# Walking an antibody Fv across a DUF3558 family protein, edit by edit

## The target and the starting design

The target is a DUF3558 family protein from the bacterium Dietzia, and the sequence shown may be only one domain of it. The binder is an antibody Fv, a heavy-chain and a light-chain variable domain. Residues are numbered sequentially along each chain shown.

Target sequence: MGVGLSGCASAGGEEEPTATTTSSASAEESGNPWDLPIEQRPALFDPCADVPADAVEQAVGAPIRLEELLTKSEPGQLQACGWSSDEVVLDLVATWKSHSDYLADPTGVVDGDGHPVGGRNALRLVDQENEPNTCRYLFFTGRGTVALTVSLATTFKTFRGHHFADACDVLQETATTLVEFLPPGDFR

Starting binder: VH: QVQLVQSGAEVKKPGSSVKVSCKASGGTLFSNEDSWVRQAPGQGLEWMGRIDPSSGDTNYAQKFQGRVTITADKSTSTAYMELSSLRSEDTAVYYCARQEFHEFFVLPGLQYWGQGTLVTVSS VL: DIQMTQSPSSVSASVGDRVTITCRASQGIINYLAWYQQTPGKAPKLLIYAAINRPSGVPSRFSGSGSGTDFTLTISSLQPEDFATYYCQQNYNYPPTFGPGTKVDIK

Predicted starting complex, target first:
Amino acid sequence: MGVGLSGCASAGGEEEPTATTTSSASAEESGNPWDLPIEQRPALFDPCADVPADAVEQAVGAPIRLEELLTKSEPGQLQACGWSSDEVVLDLVATWKSHSDYLADPTGVVDGDGHPVGGRNALRLVDQENEPNTCRYLFFTGRGTVALTVSLATTFKTFRGHHFADACDVLQETATTLVEFLPPGDFR
Amino acid sequence: QVQLVQSGAEVKKPGSSVKVSCKASGGTLFSNEDSWVRQAPGQGLEWMGRIDPSSGDTNYAQKFQGRVTITADKSTSTAYMELSSLRSEDTAVYYCARQEFHEFFVLPGLQYWGQGTLVTVSS
Amino acid sequence: DIQMTQSPSSVSASVGDRVTITCRASQGIINYLAWYQQTPGKAPKLLIYAAINRPSGVPSRFSGSGSGTDFTLTISSLQPEDFATYYCQQNYNYPPTFGPGTKVDIK
Repeated sequence: MGVGLSGCASAGGEEEPTATTTSSASAEESGNPWDLPIEQRPALFDPCADVPADAVEQAVGAPIRLEELLTKSEPGQLQACGWSSDEVVLDLVATWKSHSDYLADPTGVVDGDGHPVGGRNALRLVDQENEPNTCRYLFFTGRGTVALTVSLATTFKTFRGHHFADACDVLQETATTLVEFLPPGDFR
Repeated sequence: QVQLVQSGAEVKKPGSSVKVSCKASGGTLFSNEDSWVRQAPGQGLEWMGRIDPSSGDTNYAQKFQGRVTITADKSTSTAYMELSSLRSEDTAVYYCARQEFHEFFVLPGLQYWGQGTLVTVSS
Repeated sequence: DIQMTQSPSSVSASVGDRVTITCRASQGIINYLAWYQQTPGKAPKLLIYAAINRPSGVPSRFSGSGSGTDFTLTISSLQPEDFATYYCQQNYNYPPTFGPGTKVDIK
């Protein structure tokens, strides 16, 4: 048992009593899913189902294995999938934790907001301010917040045979390949 | 913060069973997994098994397979570990430990631990 | 099962010393390695996960390194509260086995 690049899966943005007025009049399919109670929202993005293994392998540039210890399905609350090579661990986690909840969360170091990647804008989080070992992009989509995380797996911090002191550089390279598989939307 | 509170110490005879509870309070709305780890007096840590409370899936160390049963009651936030056919070698402190599944954990290990439950098996 | 070993089994050290503890896995585990600290009479505490990462609240004097089969925990300047037993654990494959522990005693 164990989990590699596991992230926080809190749905702290839950809005219990105030979002009930539109359910019948069929404003329906055009609304902001974040305005609905969680139980009425679309299914969370499922990275194990929706991201091809060969796309992950291409992003990483090396053989990968699916990490069952990084994989979790709790419908409506969390969907997670993780993969590893000898050099990196990469995971995708989908939750309904909002942008404002992440900004309020002291467990991550925010390193930038509106960070461009592959035509998308992301909130960037790191594990430490200098030479981070783990870097994460968060995309606030119509099927939940999707967190793409890269961790450097060795103290030599190699990726594709080259040294990288900053995991965020590796994340940038891998994210550019993978963002096309993420759900649309930018609900900040 | 998650707090794990275990049931109290027990004295058992060889051949009997013990059931230790672990009640969680606090924590997030997200998923978790509960593990059980024991430590005989003066010895190291020994992983026994785990449960995913949402699916009911369990895994047990081979040493305990057939003697250990781990269950969870999600409505009361309580996990249980039952160890049968007790022997004197089963005298140990039994810990429950929890991994919460968070996007900030890379292979997050056992982040939260109960206070431990001493089980003494004596003839 | 993946066997974990630790070295040394014990070490005597003074406050301010640099302490290094090693952990070895019987097969490659990439970075799926956690370190725990246990003071006498208390439950273990997660110190390092994924070989090199500190959870929130763990002092920066603790650092982890290594990958594959060989891992190291370093305490850069030993403090009085650091006298404890340290365990590694692989969480690469079932069952996630612990190392035998390294006791750090005051000299």

Every structure and binding outcome here was computed by structure prediction; none was measured in the laboratory.

In the starting model, the heavy chain covered one side of the site. In CDR-H3, F101 lay against the target's L70, K72 and A80, while F104 reached Y102, D105, T107, G108 and L125. In CDR-H2, D52 formed a salt bridge with the target's K72, and S54 hydrogen-bonded to its E74. The light chain covered the other side: Y32 in CDR-L1 and Y92 in CDR-L3 hydrogen-bonded to the target's E67 and R65, and N31 rested on A153. The site therefore mixed greasy patches with charged residues of both signs.

Each step below made its edits together on the best design so far, called the baseline.

## Step 1: heavy-chain P108->Y with light-chain Y92->S

Heavy-chain P108, in CDR-H3, had no steady contact with the target. Light-chain Y92, in CDR-L3, packed against the target's R65 and hydrogen-bonded to it.

Predicted standing of this pair of edits against the baseline: it roughly matched it. The baseline stayed as it was.

The new heavy-chain Y108 packed against L70, while light-chain S92 kept only the hydrogen bond to R65. The modelled pose also shifted, and heavy-chain F104 traded Y102 and D105 for V126. Perhaps the greasy contact gained at 108 offset the aromatic contact lost at 92.

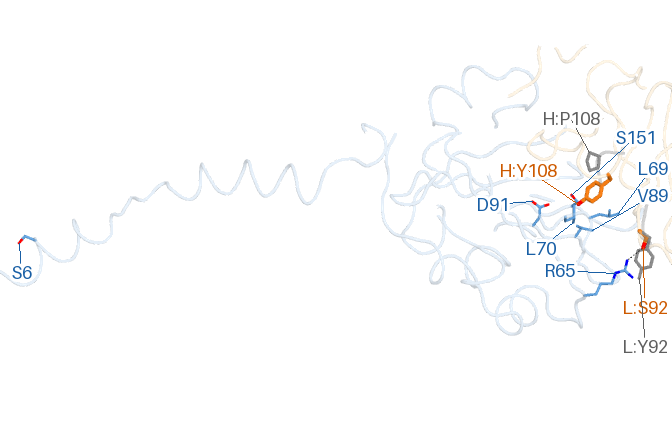
Heavy-chain P108->Y and light-chain Y92->S, with the old side chains in gray, the new ones in orange, and target residues including R65, L69 and L70 in blue. The close-ups each come from a single predicted structure, whose polar contacts are dashed; some don't hold up in repeat predictions, and the text doesn't count them.

## Step 2: heavy-chain S54->Y with heavy-chain V106->L

S54, in CDR-H2, packed against the target's E74 and hydrogen-bonded to it. V106, in CDR-H3, had no steady contact.

The variant carrying S54->Y and V106->L was predicted to be about the same as the baseline in binding, and it was not carried forward.

Y54 spread over E74, P75 and Q77 and hydrogen-bonded to the backbone of P75, and L106 packed on L70 and D91. The pose shifted, however, and heavy-chain K74 lost its salt bridge with the target's E74. That lost charge pairing may have cancelled the added packing.

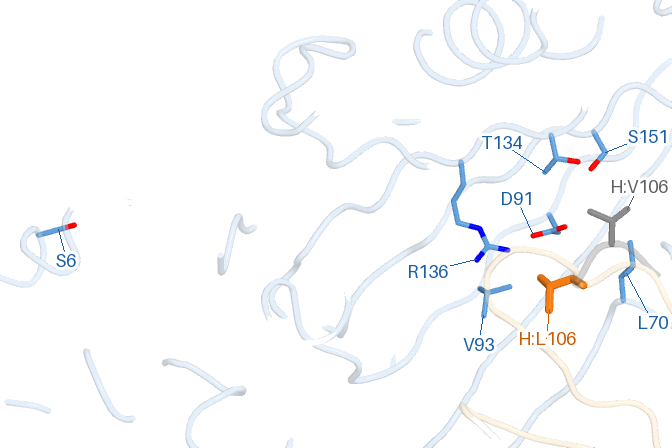
Heavy-chain V106->L, with target residues including L70, D91 and V93.

## Step 3: heavy-chain F105->Y with light-chain Y32->M

F105, in CDR-H3, only grazed the target's R136. Light-chain Y32, in CDR-L1, packed against E67 and hydrogen-bonded to it.

Of the two, the better predicted binder was the variant, by a large margin. Both edits were carried forward into a new baseline.

M32 gave up the hydrogen bond but packed on both E67 and V89. Heavy-chain Y105 made only slight contacts with D91, R136 and T149, and in the shifted pose light-chain N93 gained a hydrogen bond to R65. Methionine's nonpolar side chain probably suited V89, though the two edits cannot be given separate credit.

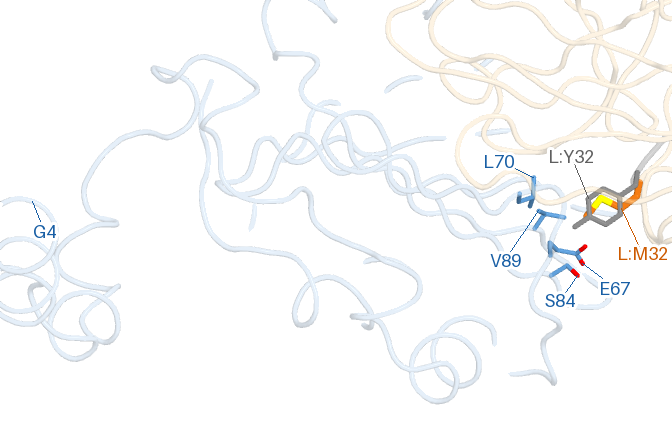
Light-chain Y32->M, with target residues including E67, L70 and V89.

## Step 4: heavy-chain E33->P with heavy-chain V106->A

E33, in CDR-H1, lay at the edge of contact with the target's L69. V106, in CDR-H3, now had slight contact with L70 and D91.

Predicted standing of E33->P plus V106->A against the baseline: it plainly outperformed it. Both edits were carried forward.

A106 packed on L70, while P33 had no steady contact. Elsewhere there were losses, including the salt bridge between heavy-chain D52 and the target's K72. The listed contacts do not explain the improvement, nor show which edit supplied it.

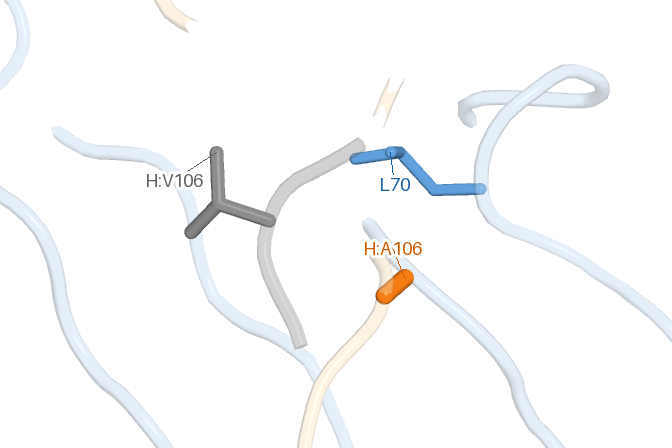
Heavy-chain V106->A near the target's L70, with the old binder laid onto the new pose.

## Step 5: heavy-chain S54->K with light-chain N31->D

In this baseline, the side chain of heavy-chain S54 hydrogen-bonded to the backbone of the target's S73. Light-chain N31, in CDR-L1, packed on A153.

The variant with S54->K and N31->D was predicted to be a far weaker binder than the baseline, which was kept.

The model did not settle on a reliable arrangement, so no new contacts can be read. One possible cost was placing a charged aspartate against nonpolar A153, but the lysine may have been equally to blame.

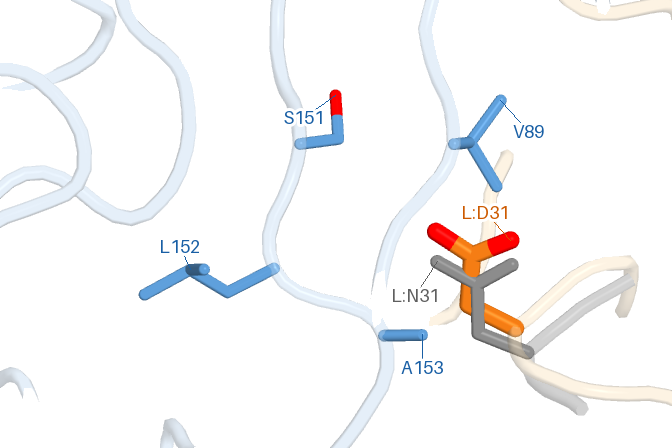
Light-chain N31->D, with target residues including V89, L152 and A153.

## Step 6: heavy-chain P53->N with light-chain I30->Q

P53, in CDR-H2, lightly touched the target's E74. Light-chain I30, in CDR-L1, packed on D86.

Of the two, the better predicted binder was the baseline, by a plain margin, so it stayed in place.

N53 touched E74 as lightly as the proline had. Q30 exchanged the packing on D86 for a hydrogen bond to S84, and light-chain S67 lost its hydrogen bond to the backbone of T155. A polar side chain may have been a poor replacement for isoleucine's nonpolar one.

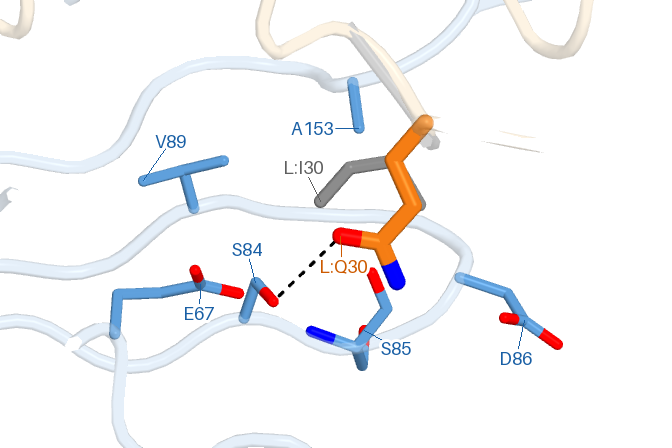
Light-chain I30->Q, with target residues including S84, D86 and A153.

## Step 7: heavy-chain F101->H with light-chain I30->F

F101, in CDR-H3, was a broad anchor, packing on the target's L70, T71, K72, L78 and A80. Light-chain I30 again lay against D86.

Predicted standing of F101->H plus I30->F against the baseline: it underperformed it by a large margin. The baseline was retained.

No dependable pose emerged, so the new contacts are unknown. Histidine is more polar than phenylalanine and probably fitted this largely greasy pocket less well, though I30->F could also have contributed.

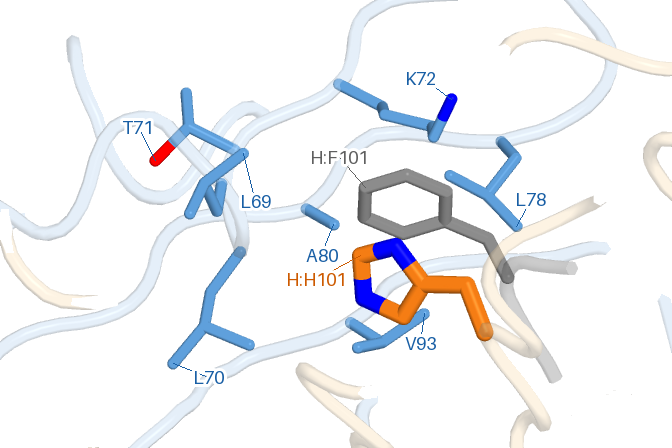
Heavy-chain F101->H, with target residues including L70, K72, L78 and A80.

## Step 8: heavy-chain F30->D with light-chain Y92->W

F30, in CDR-H1, packed on the target's L78. Light-chain Y92 packed on R65, and its backbone hydrogen-bonded to that same residue.

The variant with F30->D and Y92->W was predicted to be a much weaker binder than the baseline, and neither edit was kept.

W92 held both contacts with R65 and added E67, but light-chain M32 lost its packing on E67 and V89. D30 sat close to the target's E74, and repulsion between these two negative charges is a likely part of the penalty.

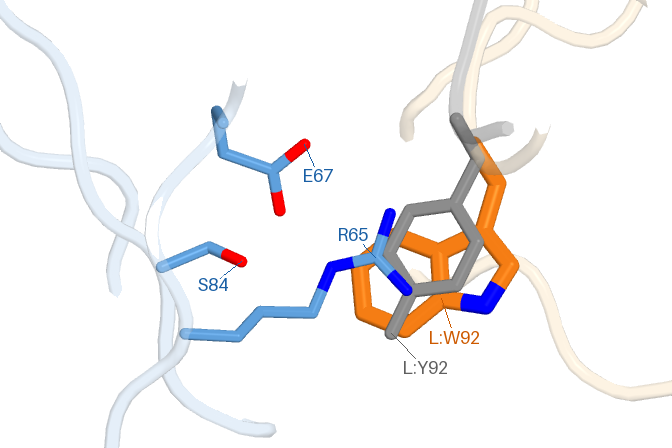
Light-chain Y92->W, with target residues R65, E67 and S84.

## Step 9: heavy-chain S54->F with light-chain N31->L

As before, the side chain of S54 hydrogen-bonded to the backbone of S73, and light-chain N31 packed on A153.

Of the two, the better predicted binder was the baseline, by a wide margin. It remained the design to beat.

Both new residues found partners: F54 packed on E74 and P75, and L31 on V89, S151, L152 and A153. Yet light-chain M32 lost V89, and heavy-chain E103 came close to D105, a residue of like charge. That repulsion may have contributed, but the case mainly shows that more local packing need not mean better predicted binding.

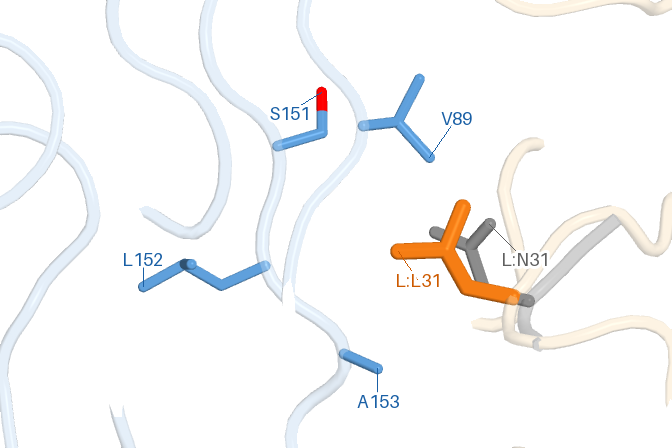
Light-chain N31->L, with target residues V89, S151, L152 and A153.

## Step 10: heavy-chain P108->I with light-chain Y94->T

In this baseline, heavy-chain P108 packed on the target's L70. Light-chain Y94, in CDR-L3, packed on L69.

Predicted standing of P108->I plus Y94->T against the baseline: it fell far short, and the baseline went forward unchanged.

Without a trustworthy pose, the new contacts cannot be described. Threonine is smaller than tyrosine and has no aromatic ring, so it probably covered L69 less well; the share owed to I108 is unknown.

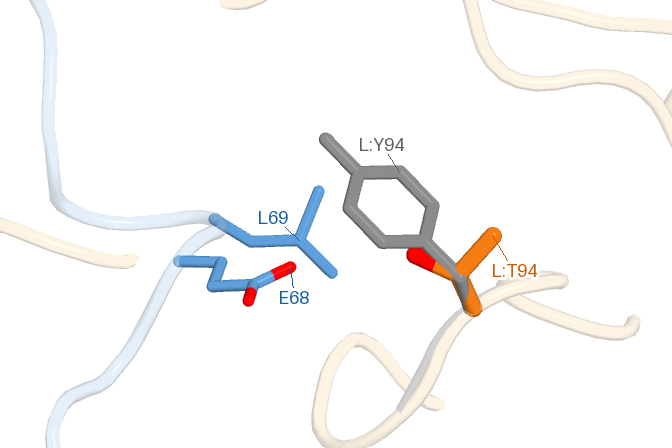
Light-chain Y94->T near the target's E68 and L69, with the variant laid onto the earlier design's pose.

## Step 11: heavy-chain F101->M with heavy-chain L107->N

F101 still packed on L70, T71, K72, L78 and A80. Its CDR-H3 neighbour L107 had no steady contact with the target.

The variant with F101->M and L107->N was predicted to be a plainly stronger binder than the baseline. Both edits were carried forward.

M101 kept L70, K72 and L78 but not T71 or A80, N107 only brushed L70, and heavy-chain Y105 lost its packing on R136. Methionine preserved the nonpolar character at 101, but the contacts alone do not account for the gain.

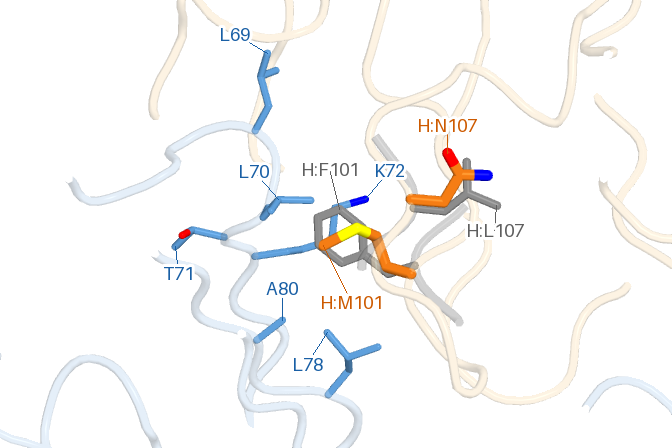
Heavy-chain F101->M and L107->N, with target residues including L70, K72 and L78.

## Step 12: heavy-chain M101->F with light-chain N93->K

This step restored phenylalanine at heavy-chain 101, where M101 packed on L70, K72 and L78. Light-chain N93, in CDR-L3, hydrogen-bonded to the target's R65.

Of the two, the better predicted binder was the baseline, by a plain margin, and so M101 and N93 stayed.

F101 regained T71 and A80, but K93 had no steady contact, and heavy-chain D34 lost its salt bridge with K72. Swapping a hydrogen-bonding asparagine for a positively charged lysine near positive R65 was probably unfavorable. The pairing leaves the effect of F101 itself unresolved.

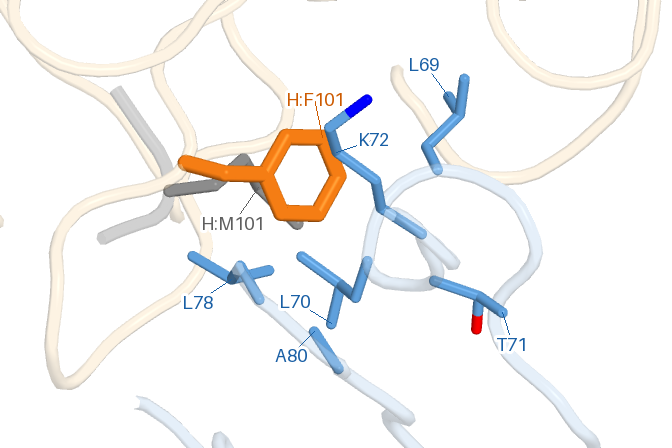
Heavy-chain M101->F, with target residues including L70, T71, K72, L78 and A80.

## Step 13: light-chain I30->A with light-chain M32->F

Both edits fell in CDR-L1. I30 packed on the target's D86 and A153, and M32 on E67 and V89.

Predicted standing of I30->A plus M32->F against the baseline: it underperformed it by a large margin. The baseline was left alone.

F32 packed on E67, L70, S84 and V89, more partners than methionine had. A30, however, barely reached A153, and light-chain P96 lost its packing on L69. Alanine's smaller side chain probably left I30's place underfilled, though F32 may also have done harm.

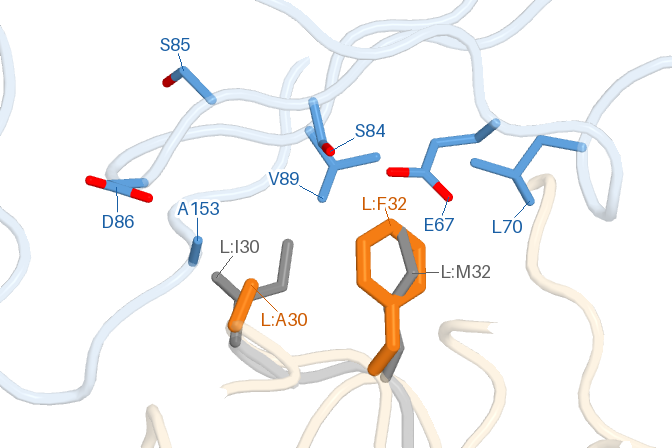
Light-chain M32->F and I30->A, with target residues including E67, D86, V89 and A153.

## Step 14: heavy-chain N32->Y with light-chain I30->A

N32, in CDR-H1, had no steady contact with the target. Light-chain I30 again packed on D86 and A153.

The variant with N32->Y and I30->A was predicted to be a far weaker binder than the baseline, and neither edit was adopted.

Y32 on the heavy chain also found no steady contact. A30 kept A153 but lost D86, light-chain M32 moved from V89 to L70, and P96 again lost L69. The loss of nonpolar bulk at light-chain 30 is a reasonable suspect, since I30->A was common to this step and the one before.

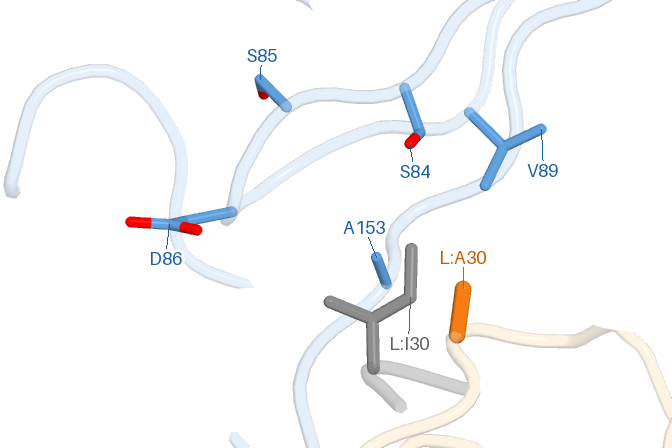
Light-chain I30->A, with target residues including D86, V89 and A153.

## The design that came out ahead

The best predicted design was the baseline set in step 11, expected to bind far better than the starting one. It carried heavy-chain E33->P, F101->M, F105->Y, V106->A and L107->N, and light-chain Y32->M.

Final binder: VH: QVQLVQSGAEVKKPGSSVKVSCKASGGTLFSNPDSWVRQAPGQGLEWMGRIDPSSGDTNYAQKFQGRVTITADKSTSTAYMELSSLRSEDTAVYYCARQEMHEFYANPGLQYWGQGTLVTVSS VL: DIQMTQSPSSVSASVGDRVTITCRASQGIINMLAWYQQTPGKAPKLLIYAAINRPSGVPSRFSGSGSGTDFTLTISSLQPEDFATYYCQQNYNYPPTFGPGTKVDIK

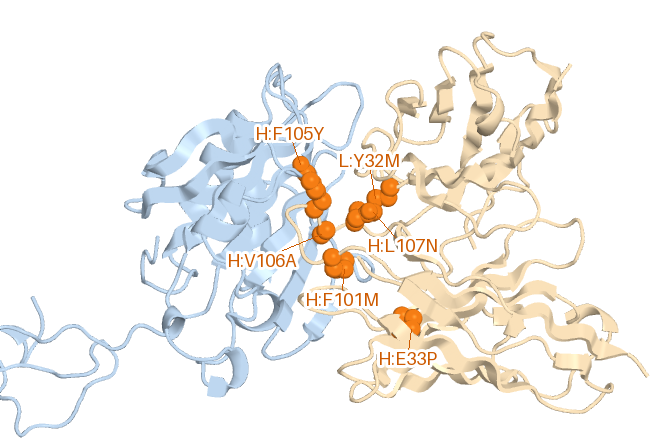
The whole final complex, with the target in pale blue, the binder in pale orange, and side chains that differ from the start as orange spheres.

## What this target wants from a binder

The predictions favor a nonpolar CDR-H3 core over the target's L69, L70 and L78. Heavy-chain 101 should be nonpolar: methionine was in the best design, phenylalanine served earlier ones, and histidine appeared only in a much weaker pair. Alanine at 106 and proline at 108 sat well beside L70. Nearby, F104 packed on T107, G108, L125 and R136.

On the light chain, the predictions favor isoleucine at 30, against D86 and A153. Glutamine, phenylalanine and alanine all came with losses, though always alongside another edit. Methionine at 32 suited E67 and V89, tyrosine at 94 covered E68 and L69, and Y92 and N93 engaged R65. Asparagine at 31 is the safer choice, since aspartate and leucine both appeared in much weaker variants, each paired with a change at heavy-chain 54.

At heavy-chain 54, serine remains the cautious choice: tyrosine made little difference in its pair, while lysine and phenylalanine came in much weaker ones. Charge deserves equal care. An acidic residue can pair with K72, as heavy-chain D34 did, but the predictions advise against adding negative charge beside E74 or positive charge beside R65. Above all, extra contacts at one position did not guarantee a better predicted binder.